Interviewer: The target is a nonstructural protein, or possibly one domain of it: MIFKIFAIYDQKAGAYLPPFFLPTDGMATRTFSDCVNKEDHQFHAHPADYTLFGLGEFDDETAAIIPFEVVKSYGTGVEFIDQPPPEI

The starting binder is a 91-residue minibinder: SDEQLKAVRDLYRDGLEGVFGKGVEIELYMNENGELGFEAEEGTKDKLEELAANYKELESEDEQMAALFVLNVKQYNRFMAVMRARAAAAQ

Co-folded model of the target and the binder:
């Protein structure tokens, strides 16, 4: 199974949180958004301090690590604060 | 750090709470060898391992995310083992 590799950068600490693995970037962006929008999650208090990055892919059958050519930024927590979805 | 590990666990929290209920105690930890693990009540841990083993057959989003919490622990440890082996070979 192929997983995508993600990391959250904490700007105040100057460090990345431990990397985590999910099958799609849609899952990663959704769960990061949920953390930002729930009052009892750590990212809620200071959403501007946290940035979600995609680093590459990991194949759990071969142990292959395939980095992206350019690290993908999905944005800071501020960009994930709940807003009405745009009209289709 | 424990704070960072809690932050990573919380990425899966909605799924975990959806399966086991609010207030379920599931914690990530890292041992002295840098290996990730999780701690939970025995019944909760057994259910989590079952969900992870059957991930491809799960239809509930909450069950999928709970399974992915366990799979994340496994993938982190495999990823880090590969990275450590590469670093040792380069020395």
């Amino acid at each position: 199974m192929i997983f995508k590799i993600f990391a959250i950068y904490d700007q105040k600490a100057g460090a990345y949180l431990p990397p985590f693995f999910l099958p799609t970037d849609g899952m990663a962006t959704r769960t990061f958004s949920d953390c930002v929008n729930k009052e009892d999650h750590q990212f809620h208090a200071h959403p501007a301090d946290y940035t979600l990055f995609g680093l590459g892919e990991f194949d759990d059958e071969t142990a292959a690590i395939i980095p992206f050519e350019v690290v993908k930024s999905y944005g800071t927590g501020v960009e994930f604060i709940d807003q009405p979805p745009p009209e289709i | 750090s424990d704070e960072q590990l809690k932050a990573v666990r919380d990425l899966y929290r909605d799924g975990l709470e959806g399966v086991f209920g609010k207030g379920v105690e599931i914690e990530l930890y890292m041992n002295e060898n840098g290996e990730l693990g999780f701690e939970a009540e025995e019944g909760t841990k057994d259910k989590l391992e079952e969900l992870a083993a059957n991930y491809k057959e799960l239809e509930s989003e909450d069950e999928q995310m709970a399974a992915l919490f366990v799979l994340n622990v496994k993938q982190y440890n495999r990823f880090m083992a590969v990275m450590r082996a590469r670093a040792a070979a380069a020395q």

Where do they meet?

Designer: The binder's fourth helix lies across target Phe3, Phe21, Phe58 and Ile65, while its first reaches target Leu17, Pro18 and Phe43. Charged residues pair up nearby. All structures and outcomes here come from computed predictions, not measurements.

Interviewer: The binder first takes Q75L+Y76F+V82I. Gln75 touches target Phe3, Phe21 and Phe58 and hydrogen-bonds to Asp60. Tyr76 meets target Pro19 and Phe21, and Val82 meets Ile65. What happens?

Designer: Predicted affinity is higher, making this the incumbent, the design subsequent steps build on. Leu75 keeps its neighbours without the hydrogen bond, Phe76 covers target Pro18 and Pro19, and Ile82 adds target Phe58 and Ala63. Nonpolar side chains probably suit this greasy surface, though no single mutation can be credited.

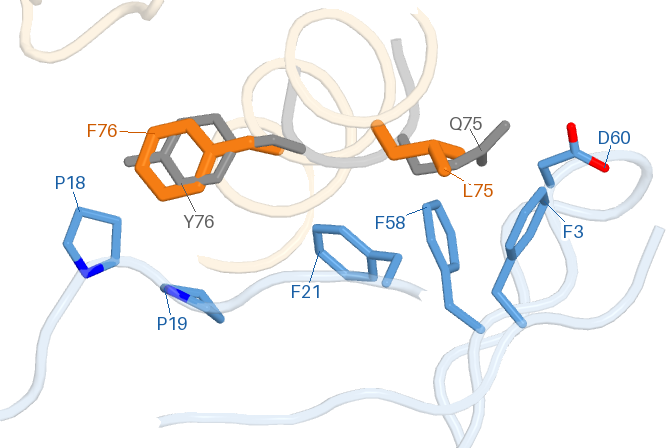
Q75L and Y76F near target Phe3, Pro19, Phe21 and Phe58, with old side chains gray, new ones orange and target residues blue. These views use one predicted model apiece and draw its polar contacts as dashes; only those that persist from model to model count as bonds in the text.

Interviewer: What about Q4D+D14T+I82V? Gln4 touches target Leu17, Asp14 pairs with target Lys38 near Asp34, and Ile82 spans target Phe58, Ala63 and Ile65.

Designer: Predicted binding is about the same, so the incumbent stays. Asp4 approaches target Asp10, and Val82 holds only Ile65. Thr14 drops both a salt bridge and a repulsion, which may cancel.

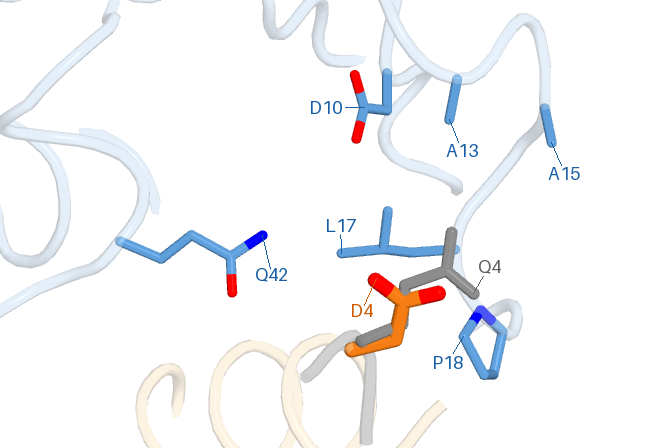
Q4D beside target Asp10 and Leu17.

Interviewer: And Y12R+M65A? Tyr12 grazes target Phe20 and Leu22, while Met65 rests on target Met27.

Designer: The modelled interface deteriorates. Arg12 makes only glancing contact, Ala65 has no steady partner, and salt bridges to target Asp40 and Arg30 disappear. Reduced cover over Met27 may contribute.

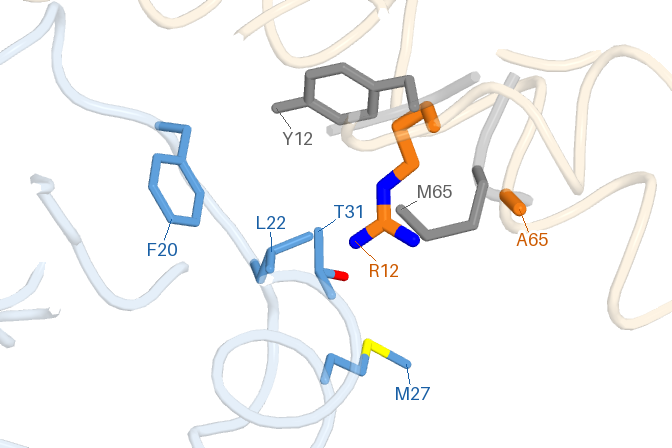
Y12R and M65A with target Phe20, Leu22 and Met27.

Interviewer: D10E+Y12D+I82V changes Tyr12 and Ile82 again, plus the binder's Asp10, which touches target His41.

Designer: Predicted affinity is lower. Glu10 keeps His41, but Asp12 loses touch, Val82 reaches less, and binder Arg13 loses its salt bridge. Charge at position 12 may suit its nonpolar surroundings poorly.

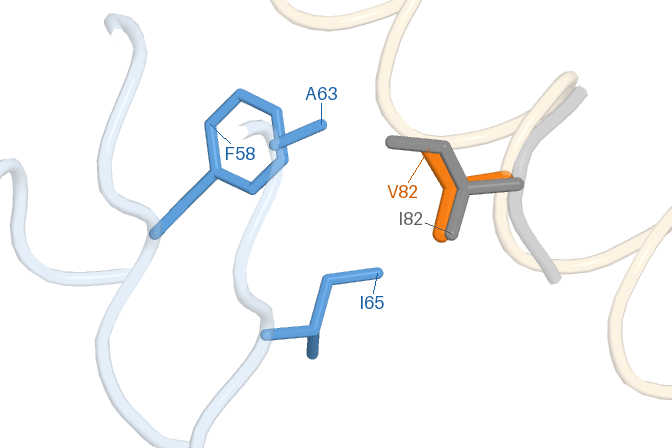
I82V with target Phe58, Ala63 and Ile65.

Interviewer: How does N33D+F76Y+F79Y fare? Asn33 has no steady contact, Phe76 covers the two target prolines, and Phe79 meets target Ile5, Pro19, Phe21 and Ile65.

Designer: The modelled interface holds level. Asp33 stays clear, and both tyrosines keep the same partners, suggesting room for hydroxyls.

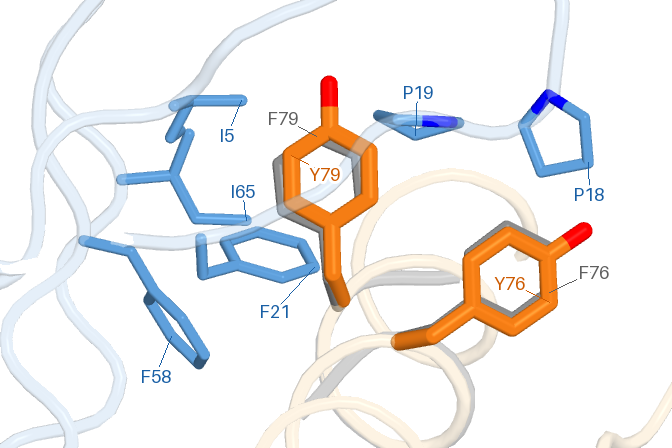
F79Y and F76Y among target Ile5, Pro18, Pro19 and Phe21.

Interviewer: In G15P+Q64E, neither original residue steadily touches the target.

Designer: Predicted affinity hardly moves. Pro15 remains unengaged, and Glu64 reaches target Met27 without evident benefit.

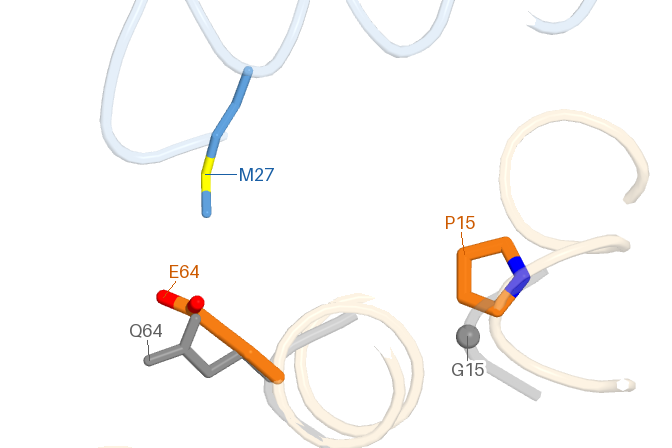
Q64E and G15P, with target Met27.

Interviewer: Take M65L+N72Y+F76T. Met65 sits on target Met27 and Phe76 on the prolines. Asn72 touches target Phe20 and Phe21, hydrogen-bonding to the latter's backbone.

Designer: Predicted binding is much weaker. Tyr72 retains Phe20 but loses the bond, while Leu65 and Thr76 only brush the target. Lost packing and lost hydrogen bonding could both matter.

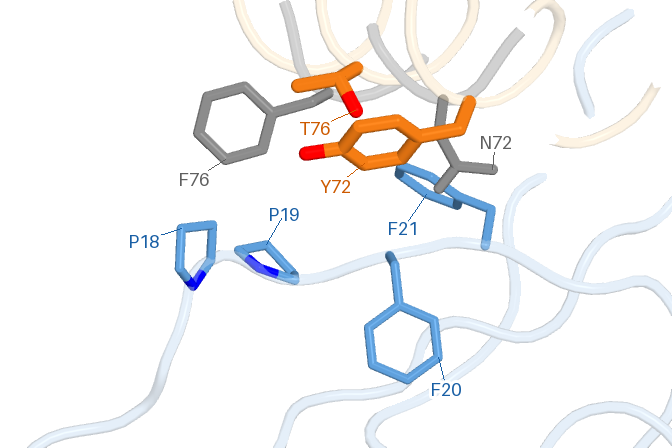
N72Y and F76T along target Pro18 to Phe21.

Interviewer: What of D14L+F79W+R86K? Asp14 pairs with target Lys38, Phe79 reaches target Ile5 and its neighbours, and Arg86 skims target Ala63 and Ile65.

Designer: That is predicted to diminish binding. Leu14 lies against target Asp34 with no salt bridge, Lys86 only skims Ile65, and Trp79 loses Ile5. The larger ring may fit less well.

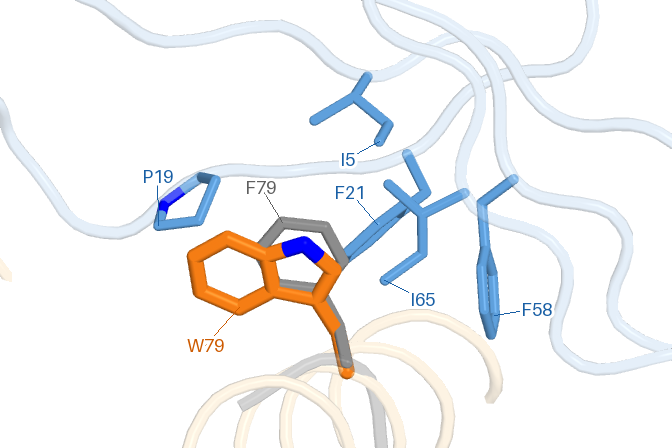
F79W with target Ile5, Pro19, Phe21 and Ile65.

Interviewer: N72V+F79A replaces the backbone-bonding asparagine and that same phenylalanine.

Designer: The modelled interface deteriorates sharply. Val72 touches both target Phe20 and Phe21, but its side chain cannot hydrogen-bond. Ala79 scarcely reaches target Ile65, probably leaving a hydrophobic patch uncovered.

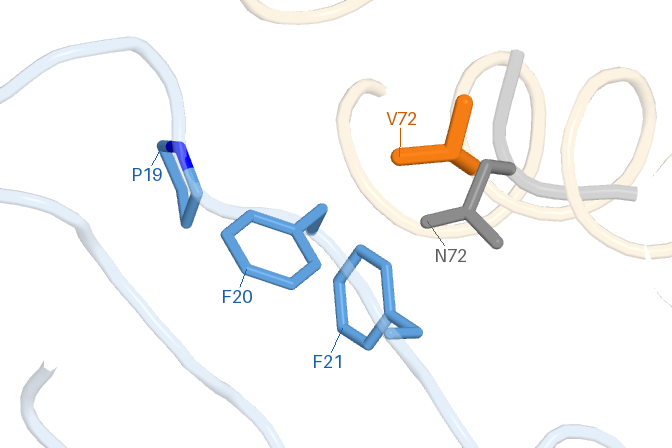
N72V beside target Phe20 and Phe21.

Interviewer: And A7S+N72D+L75E? Ala7 touches target Phe43, Asn72 bonds to target Phe21, and Leu75 meets target Phe3, Phe21, Phe58 and Asp60.

Designer: Predicted binding is essentially unchanged. Ser7 gains a hydrogen bond to target Gln42, and Glu75 keeps its neighbours despite Asp60's like charge. Asp72 preserves the backbone bond, which may explain why it is tolerated.

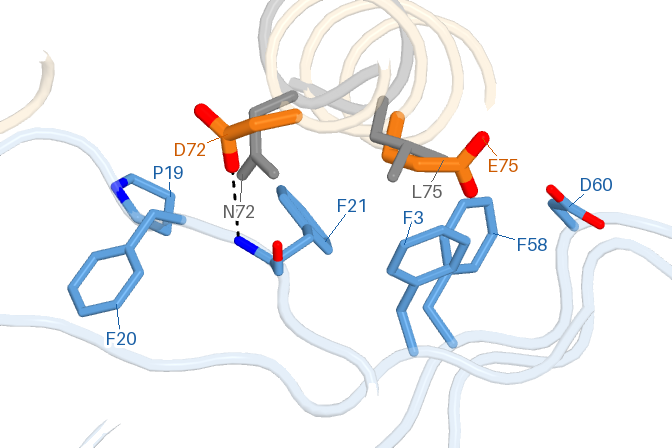
L75E and N72D near target Phe3, Phe21, Phe58 and Asp60.

Interviewer: V8A+N72I+R86K changes Val8, on target Leu17 and Pro18, along with the bonded Asn72 and lightly engaged Arg86.

Designer: Predicted affinity is far lower. Ala8 loses its contacts, Ile72 keeps only target Phe20, and Lys86 remains marginal. The missing backbone bond is again a suspect, alongside lost packing at position 8.

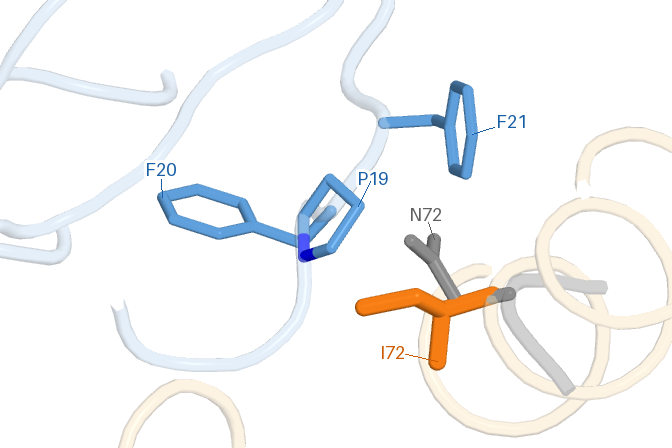
N72I with target Pro19, Phe20 and Phe21.

Interviewer: Consider E61Y+N72V+R78L. Glu61 forms a salt bridge with target Arg30. Asn72 bonds to the backbone of target Phe21, and Arg78 to that of Asp60 while touching Phe58.

Designer: Predicted binding is weaker. Tyr61 lies on target Met27 and Arg30, and Val72 and Leu78 keep their aromatic neighbours. That packing apparently cannot replace the polar links.

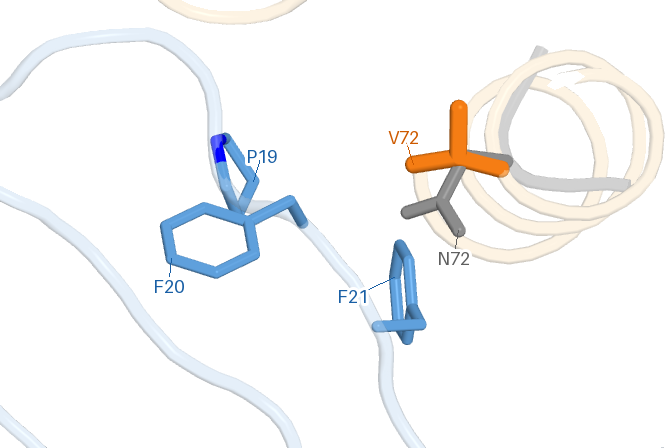
N72V against target Phe20 and Phe21.

Interviewer: What about L68I+F76E+R78K? Leu68 touches target Pro23 and Met27, Phe76 the prolines at 18 and 19, and Arg78 target Phe58 and Asp60.

Designer: This is predicted to diminish binding greatly. Ile68 trades Pro23 for target Leu22, and Lys78 retains the backbone bond. Glu76 puts charge against target Pro19 and Phe21, a plausible cost, as is isoleucine's branching within a helix.

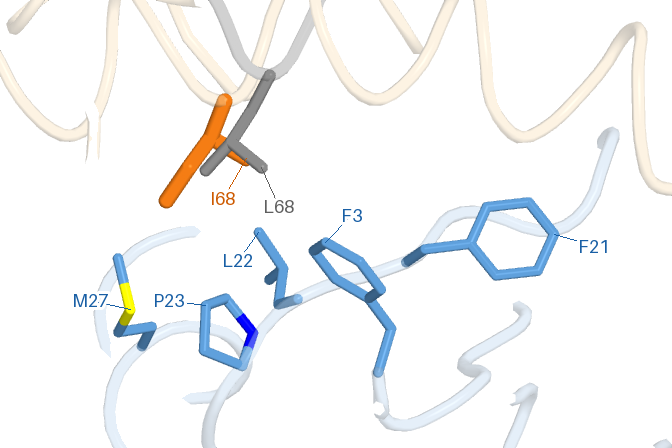
L68I near target Leu22, Pro23 and Met27.

Interviewer: In L5I+I82V, Leu5 grazes target Pro18, and Ile82 spans target Phe58, Ala63 and Ile65.

Designer: The modelled interface is comparable. Ile5 remains peripheral. Val82 holds only Ile65, but binder Arg78 and Phe79 pick up Ala63 and Phe58, perhaps compensating.

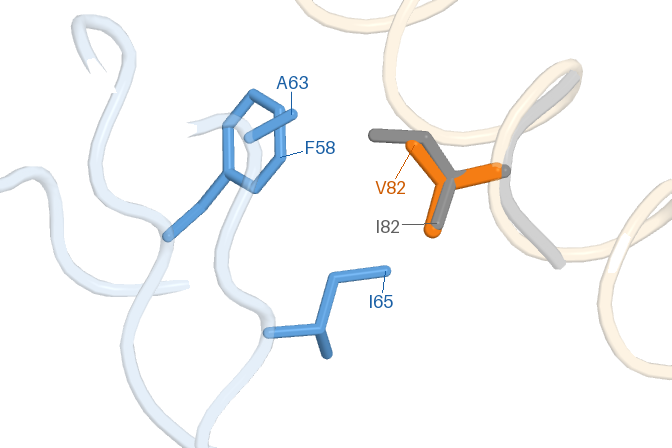
I82V beside target Phe58, Ala63 and Ile65.

Interviewer: And S1G+F79Y? Ser1 has no steady contact, and Phe79 sits among target Ile5, Pro19, Phe21 and Ile65.

Designer: The pair is predicted to boost binding and becomes the incumbent. Gly1 is unengaged and Tyr79 keeps the same partners, so contacts don't explain the gain. F79Y made no evident difference in its earlier combination, so it cannot simply take the credit.

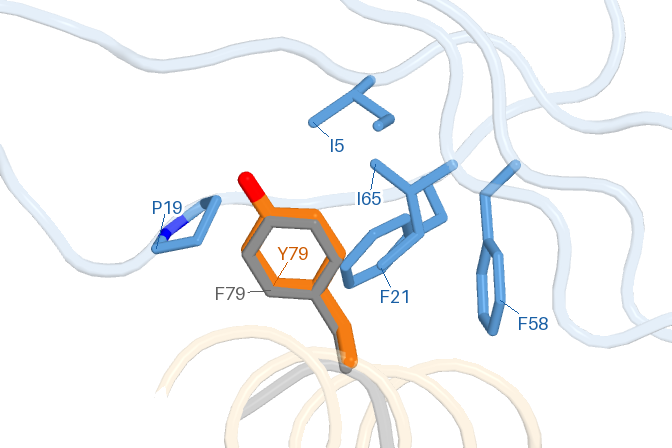
F79Y among target Ile5, Pro19, Phe21 and Ile65.

Interviewer: Take N72I+M83G+R86I. Asn72 bonds to target Phe21, Met83 touches target Ile65, and Arg86 now bonds to that isoleucine's backbone.

Designer: Predicted affinity falls steeply. The binder cannot be placed reliably, so new contacts are unknown. Isoleucine side chains cannot make those bonds, and glycine may loosen the helix.

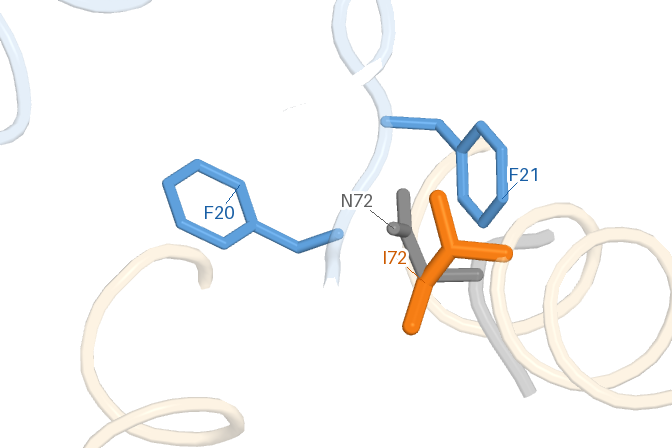
N72I with target Phe20 and Phe21.

Interviewer: What about Q4N+V8Y? Gln4 rests on target Leu17, and Val8 on target Pro18.

Designer: Predicted binding stays similar. Asn4 keeps Leu17, while Tyr8 extends to target Pro19 and Phe20 and bonds to Pro19's backbone. Binder Arg86 loses its hydrogen bond, possibly offsetting that.

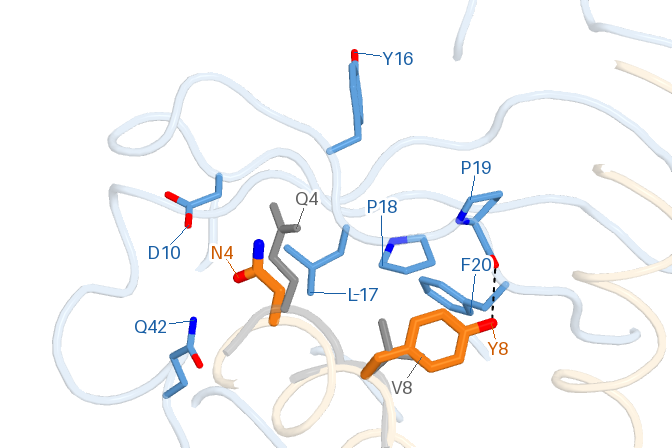
V8Y and Q4N along target Leu17 to Phe20.

Interviewer: Which design comes out best?

Designer: The one carrying S1G+Q75L+Y76F+F79Y+V82I. Its modelled interface is confident, and predicted binding is far stronger than at the start. Its sequence is: GDEQLKAVRDLYRDGLEGVFGKGVEIELYMNENGELGFEAEEGTKDKLEELAANYKELESEDEQMAALFVLNVKLFNRYMAIMRARAAAAQ

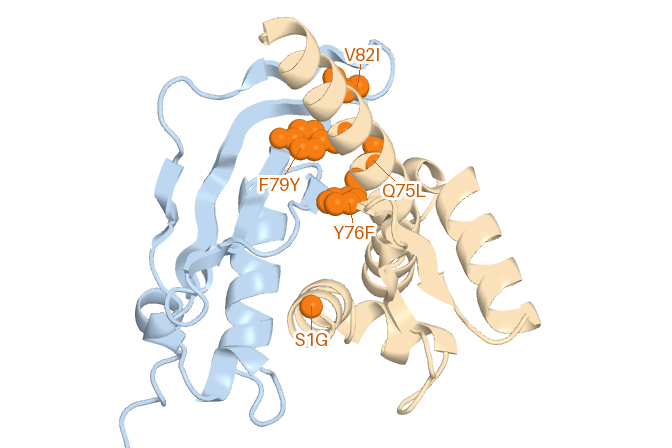
The final complex, with target pale blue, binder pale orange and side chains differing from the start as orange spheres.

Interviewer: What does this target want from a binder?

Designer: The predictions favor a helix covering its hydrophobic face, with Leu68 on target Met27, Leu75 among the phenylalanines, an aromatic ring at 76 on the prolines, Tyr or Phe at 79, and Ile or Val at 82. Within that packing, position 72 needs a small polar side chain, Asn or Asp, bonded to target Phe21's backbone. The favored design also keeps binder Arg13 and Glu61 in salt bridges, and Arg78 and Arg86 bonded to target backbone.

The predictions argue against hydrophobic or bulky residues at 72, Thr or Glu at 76, Ala or Trp at 79, Ala at 8 and charge at 12. Those mutations all came in combinations, so individual blame remains an inference.